# A nanobody interface with an actinomycete anti-sigma factor

## The starting design

The starting design was a 121-residue nanobody (VHH) modelled against an anti-sigma factor from Actinomycetota, possibly a single domain of that protein. All structures and binding outcomes were computed, and none came from experiment. Numbering is sequential along each chain and follows no antibody scheme.

Target: MISMVGAGSERDARASIELQPQDEAGNWPMQVLVRGLEPSRDRDDFYELWLTRDGRTIASCGRFIVAGGLTTVQLSVPYGLRRYDGWVVTRAGSDEILLTTS

Starting nanobody: QVQLQESGGGLVQPGGSLRLSCAASGRVLSNSWMSWFRQAPGKEREFVAVALGLSGETFYADSVQGRFTVSRDDAKNTVYLQMNSLKPEDTAVYYCAIQQYNSSLGWKTYWGQGTQVTVSA

This is the structural model for those sequences.
Amino acid sequence: MISMVGAGSERDARASIELQPQDEAGNWPMQVLVRGLEPSRDRDDFYELWLTRDGRTIASCGRFIVAGGLTTVQLSVPYGLRRYDGWVVTRAGSDEILLTTS
Amino acid sequence: QVQLQESGGGLVQPGGSLRLSCAASGRVLSNSWMSWFRQAPGKEREFVAVALGLSGETFYADSVQGRFTVSRDDAKNTVYLQMNSLKPEDTAVYYCAIQQYNSSLGWKTYWGQGTQVTVSA
Repeated sequence: MISMVGAGSERDARASIELQPQDEAGNWPMQVLVRGLEPSRDRDDFYELWLTRDGRTIASCGRFIVAGGLTTVQLSVPYGLRRYDGWVVTRAGSDEILLTTS
Repeated sequence: QVQLQESGGGLVQPGGSLRLSCAASGRVLSNSWMSWFRQAPGKEREFVAVALGLSGETFYADSVQGRFTVSRDDAKNTVYLQMNSLKPEDTAVYYCAIQQYNSSLGWKTYWGQGTQVTVSA
């Protein structure tokens, strides 16, 4: 489990990432639990999970909509995860880091 | 293929308790997530609780935290929802779900048929 804590305007937000074993095609499946983010107003008001390196958001892991309370998300990415040093969550239309790995 | 069957719903007075069960048949993976959702008339389906497969950790919607307890019996492939201190706003059809990764098809979610819970004086 990889833990993420709130940053910026969403300091009470939390997320957890459970990585699954890499599949034969090279995909890295994962499930994400997210709580404390502002609920999405519509489908264009998405959040996005990113891999980071040296403080830069580099590779998207996927987009998701948040309902009130706890949200669960299933994602799959084809990246070599060892090339990255962190994870962040952002909201559509903003550079603000809302969640980050500590 | 996974098939899910809920049971234990019914009519109960405010402040009462019910225990829901969901028996799964078919190929249930040990790392699956077993969840409960609910849907009241005219509303969207909402998350209630989840039990993780690997860690055994549980998580709850804010509206049920402290009143509901999710648990699983992996030997029976069954997930339970103990609902205490029930309120009229808990009235809904309750669905169980299993989410697991199939290497050929990706993520799969299997749903039960639902069981009605009615909390009324």

The nanobody lay across the target's strands and adjoining loops. In CDR1, N31 hydrogen-bonded to target Q20, while W33 bonded to target E18 and rested on target Q31, L33 and T72. CDR2 residues L52 and F59 also covered target L33. In CDR3, Y101 met target D23 and P29, and W107 spanned target Q20, P29, M30, Q31 and Q74, donating a hydrogen bond to the backbone of target L75.

Each mutant was built from and compared with the reference, the best design up to that point. Changes are to nanobody residues.

## CDR3 and the CDR2 loop

Y101R decreased predicted affinity. The tyrosine had hydrogen-bonded to target D23 and lain against target P29, whereas the mutant could not be placed reliably. Arginine could in principle pair with aspartate, but a ring may suit the proline surface better.

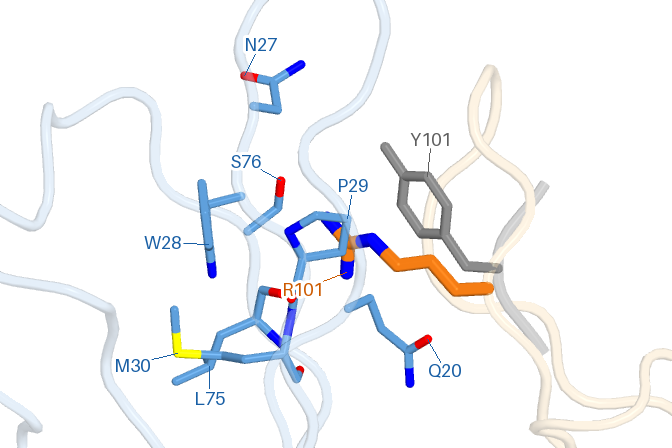
Y101R overlaid on the reference pose near target Q20, P29 and L75, with the old side chain gray, the new one orange and target residues blue. These views use one predicted model apiece and draw its polar contacts as dashes; the description keeps to bonds found in a majority of the models.

L54I left predicted affinity essentially unchanged. Isoleucine sat against target E18, which leucine had only grazed, but nanobody L52 lost contact with target L33. The starting design remained the reference.

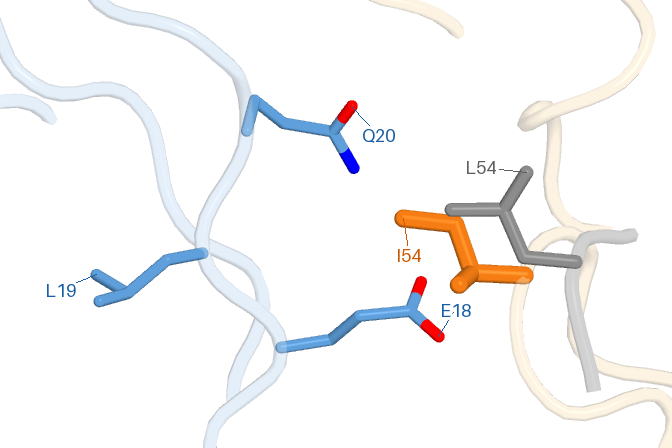
L54I beside target E18, L19 and Q20.

With L54Y+E57I, the modelled interface deteriorated. The original residues had only brushed target E18 and M1, respectively. The mutant had no dependable pose, and such slight contacts did not explain the loss.

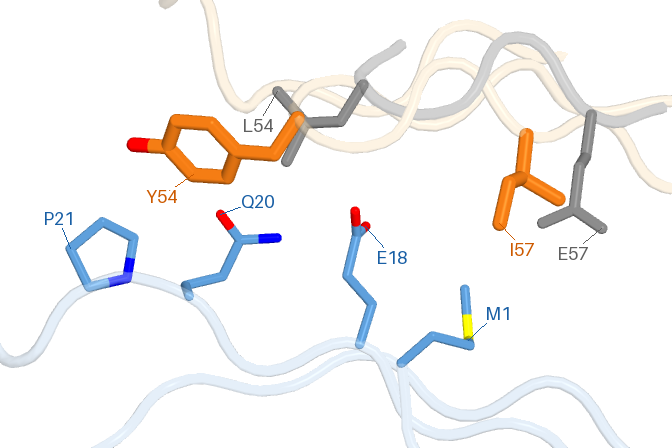
L54Y+E57I with target M1, E18, Q20 and P21.

## The tryptophans and neighbouring CDR positions

Predicted affinity decreased for W33L+W107M, whose placement was uncertain. Both tryptophans had combined broad packing with a hydrogen bond, to target E18 and L75 respectively. Neither replacement has a large ring or a side-chain donor, a plausible cause of the decline.

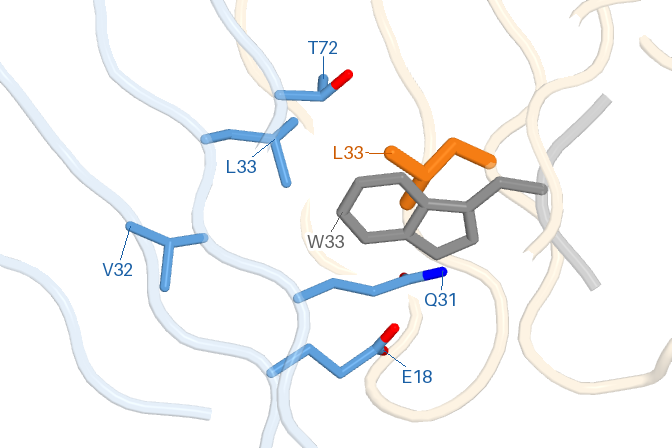
W33L among target E18, Q31, L33 and T72.

N31T+Y101H+S103D increased predicted affinity and became the reference. T31 kept the hydrogen bond to target Q20 and packed against target P21. H101 stayed against target D23 and P29, without tyrosine's hydrogen bond. D103 reached target D23 and E24, where serine had scarcely met D23, although this brought like charges together. Nanobody L52 lost target L33. The gain could not be assigned to any one change.

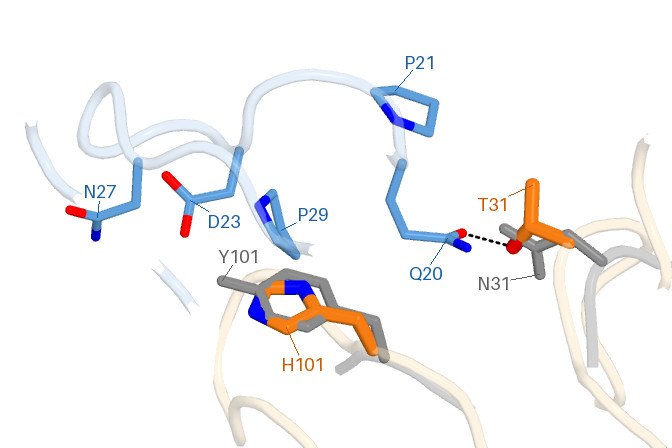
N31T and Y101H with target Q20, P21, D23 and P29.

The modelled interface deteriorated sharply with W33Y+L52R+F59L, and no reliable pose emerged. W33 had spanned target E18, Q31, V32, L33 and T72, while L52 had contacted target M1 and F59 target L33. Smaller side chains and a new charge may have disrupted this largely nonpolar patch.

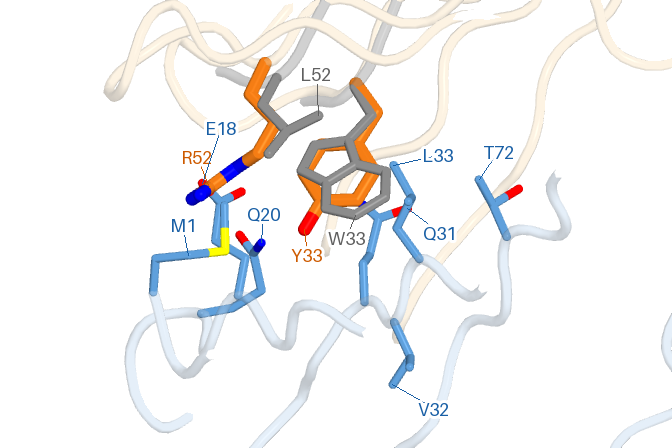
W33Y and L52R overlaid on the reference pose near target M1, E18, Q31 and L33.

W33Y+S55A+D103W greatly decreased predicted affinity and left the binding geometry unresolved. The S55 bond to target E18 had used backbone, which alanine retains. The smaller ring at 33 or the bulk introduced beside target D23 and E24 were therefore likelier causes, though neither was isolated.

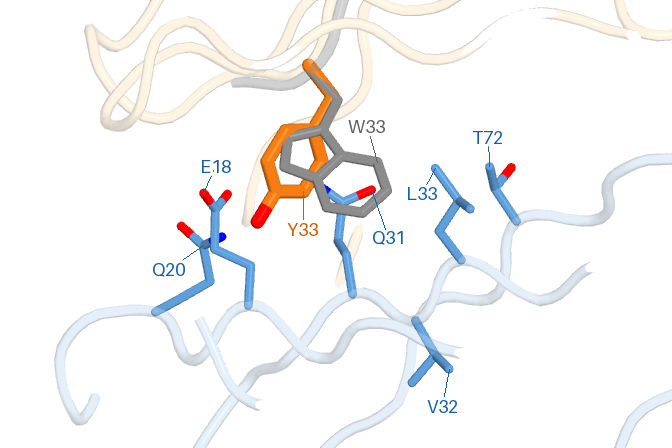
W33Y overlaid on the reference pose among target E18, Q31, L33 and T72.

## CDR2 and the surface around target M1, E18 and L33

L52I alone caused a large decrease in predicted affinity. Leucine had rested on target M1, but its isomer gave no trustworthy pose. Isoleucine branches next to the backbone, suggesting that shape mattered here beyond hydrophobicity.

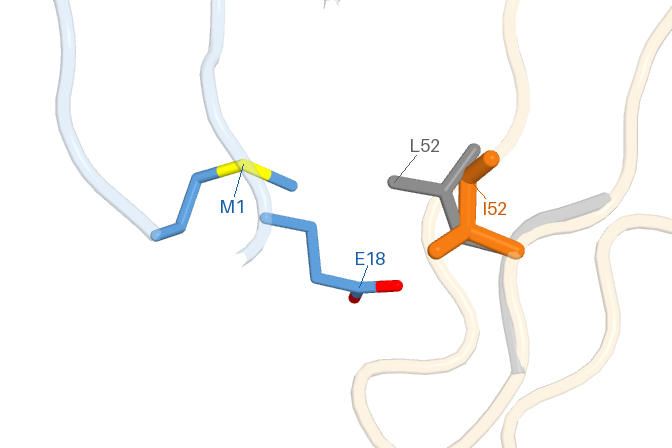
L52I overlaid on the reference pose beside target M1 and E18.

For L52Y+L54I+S55E, the modelled interface deteriorated severely and the nanobody could not be positioned with confidence. L52 had contacted target M1, and L54 and S55 target E18. Since L54I had been neutral earlier, a rigid ring at 52 or an acid near target E18 seemed more likely to blame.

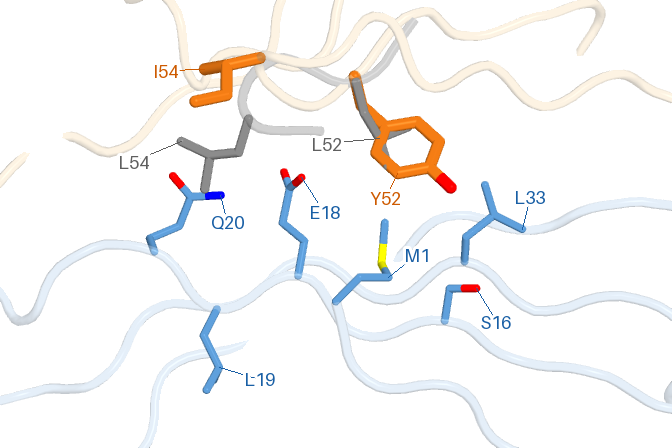
L52Y and L54I overlaid on the reference pose near target M1, E18, Q20 and L33.

V50F+L54H also lowered predicted affinity steeply, with no settled pose. V50 had just reached target L33, and L54 had lain on target E18. Phenylalanine may have crowded the interface, but the histidine could equally have contributed.

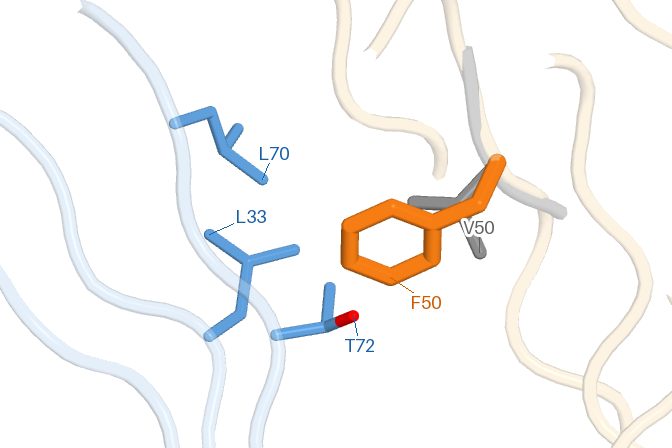
V50F overlaid on the reference pose near target L33, L70 and T72.

G53S+F59L+D103R made the modelled interface deteriorate markedly. G53 had no consistent target contact, F59 had covered target L33, and D103 had adjoined target D23 and E24. Arginine might have complemented those acids, yet no credible pose resulted. Losing glycine's flexibility could have altered CDR2.

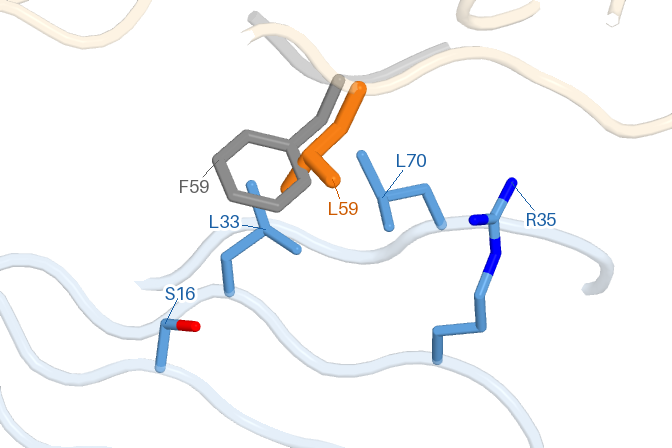
F59L with target S16, L33, R35 and L70.

V50T decreased predicted affinity. Threonine, like valine, only skimmed target L33, but neighbouring contacts shifted. Nanobody L52 moved from target M1 to E18, L54 gained target Q20, and T31 bonded to target Q20 through backbone instead of its side chain. A hydroxyl may be poorly suited to this nonpolar spot.

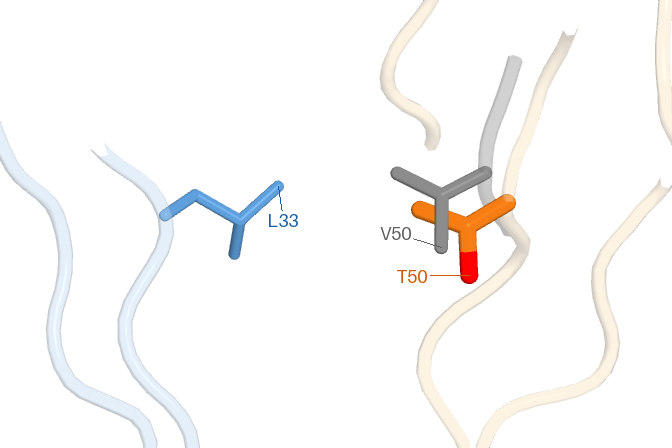
V50T beside target L33.

## CDR3 and the flanks of CDR2

Predicted affinity fell substantially with E57D+D103S+W107A, and the pose was indeterminate. E57 had hardly reached target M1, and serine at 103 had been present at the start. The likeliest cause was removal of the W107 ring from the surface between target P29 and Q74.

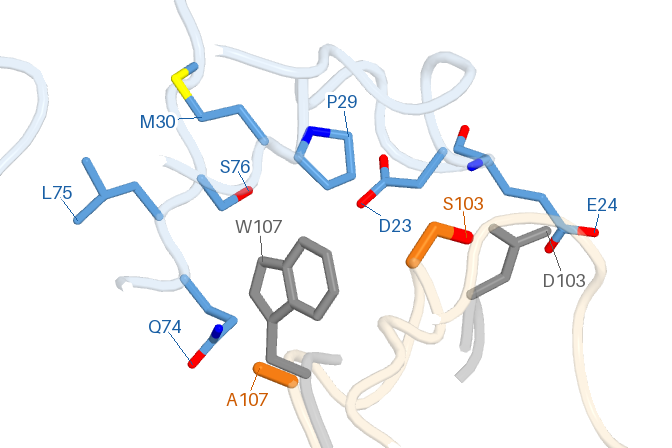
W107A and D103S overlaid on the reference pose near target D23, E24, P29 and Q74.

F59V+Q99H produced a pronounced deterioration of the modelled interface, with no reliable placement. F59 had covered target L33, while Q99 had lightly met target Q31, T72 and Q74. Valine may have been too short, or histidine ill-fitted to these polar residues.

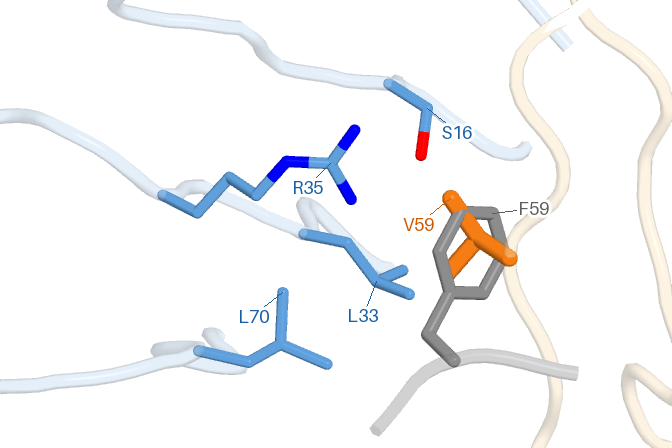
F59V with target S16, L33, R35 and L70.

H101W sharply decreased predicted affinity. Histidine had fitted against target D23 and P29, whereas the mutant lacked a convincing pose. Taken with the tyrosine and arginine results, this suggested a preference for a single ring.

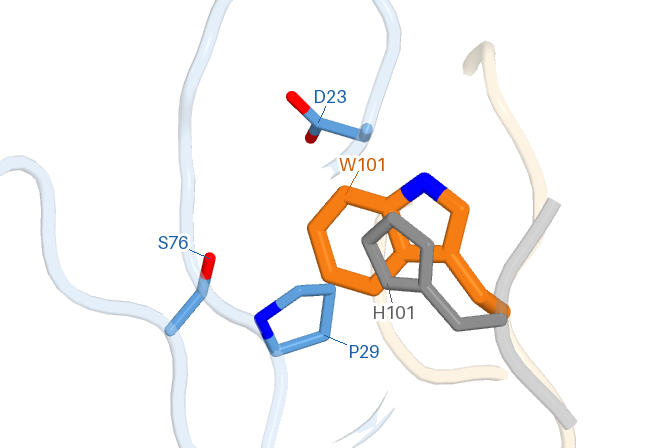
H101W overlaid on the reference pose near target D23, P29 and S76.

L52M improved the modelled interface and was carried forward. Methionine contacted target L33, where leucine had contacted target M1. Nanobody E57 now lay against target M1 and S55 gained a hydrogen bond to target E18, although D103 came close to the like charge of target D23. A flexible, unbranched side chain may have let CDR2 settle more favorably.

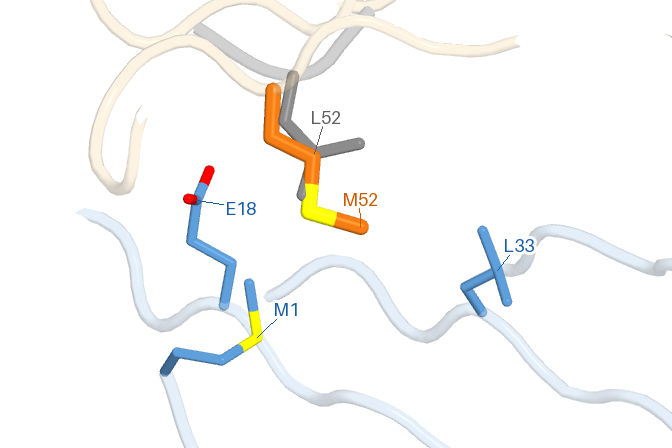
L52M with target M1, E18 and L33.

L54P+E57Y+F59Y led to a large drop in predicted affinity and an unresolved pose. L54 had lain on target E18 and Q20, E57 on target M1, and F59 on target L33. Proline could have distorted the loop, though the tyrosines' effects were not separable.

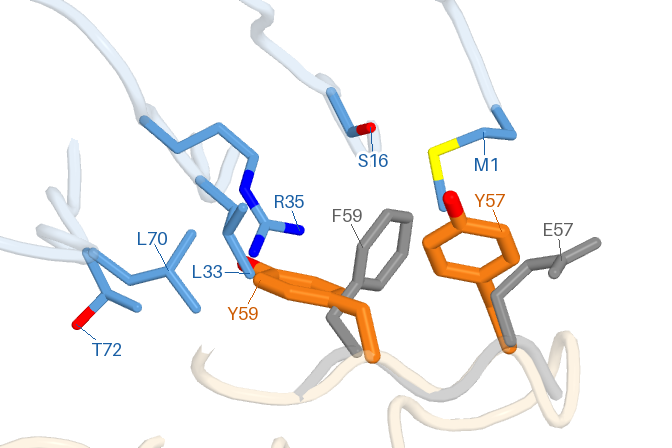
F59Y and E57Y overlaid on the reference pose near target M1, L33, R35 and L70.

With L54V+W107G, the modelled interface deteriorated greatly and no pose was well supported. Valine shortened the side chain facing target E18 and Q20. Glycine removed the entire W107 ring and its bond to target L75, probably the greater loss.

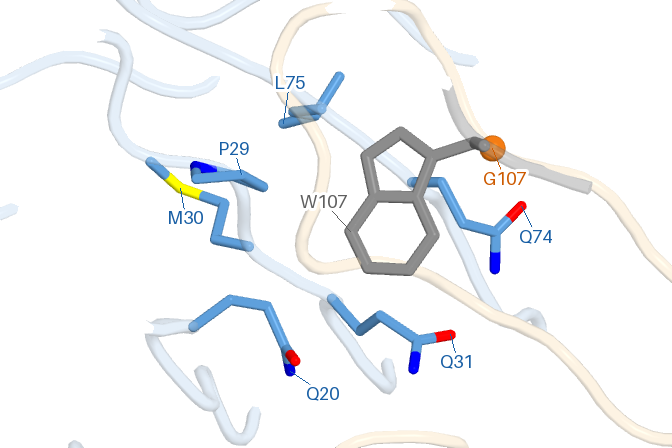
W107G overlaid on the reference pose near target Q20, P29, Q31, Q74 and L75.

L54I+F59I increased predicted affinity, and both changes were kept. I54 preserved the contacts with target E18 and Q20, and I59 that with target L33. Nanobody F47 gained target L33 as M52 lost it, and Q99 hydrogen-bonded to target T72. The earlier neutrality of L54I pointed toward F59I, but that comparison came from a different background.

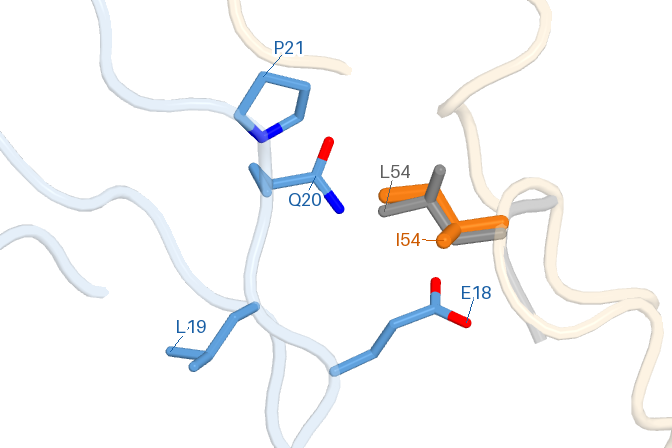
L54I with target E18, L19, Q20 and P21.

## The resulting interface

The best design carried N31T+L52M+L54I+F59I+Y101H+S103D. Its predicted affinity was far higher than that of the starting design, although confidence in the modelled interface was only moderate.

Final nanobody: QVQLQESGGGLVQPGGSLRLSCAASGRVLSTSWMSWFRQAPGKEREFVAVAMGISGETIYADSVQGRFTVSRDDAKNTVYLQMNSLKPEDTAVYYCAIQQHNDSLGWKTYWGQGTQVTVSA

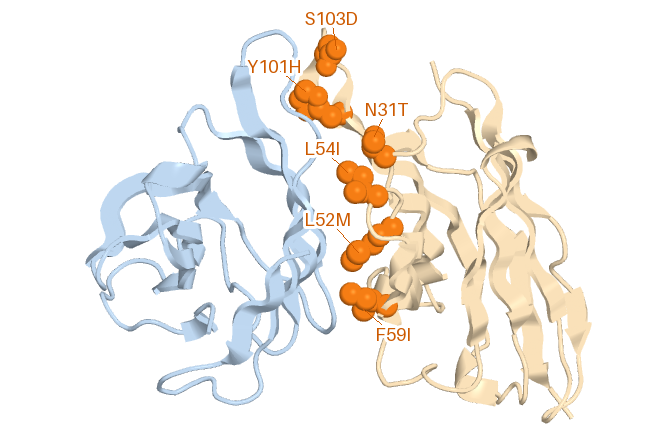
The final complex, with the target pale blue, the nanobody pale orange and side chains differing from the start shown as orange spheres.

The predictions favored tryptophan at nanobody positions 33 and 107, covering the target's strands and hydrogen-bonding to target E18 and L75. Every mutant lacking either fared worse, although neither was changed alone. Around target M1 and L33, they favored nonpolar side chains of particular shape: flexible M52, I59 and framework F47, with valine retained at 50. I54 covered target E18 and Q20.

Polar contacts completed the final model, with T31 bonding to target Q20, S55 to target E18 and Q99 to target T72, and D62 forming a salt bridge with target R35. Beside target D23 and P29, position 101 appeared to suit histidine or tyrosine. D103 was tolerated near target E24 despite the like charge.

The clearest changes to avoid, each predicted to weaken binding by itself, were isoleucine at 52, threonine at 50, and arginine or tryptophan at 101.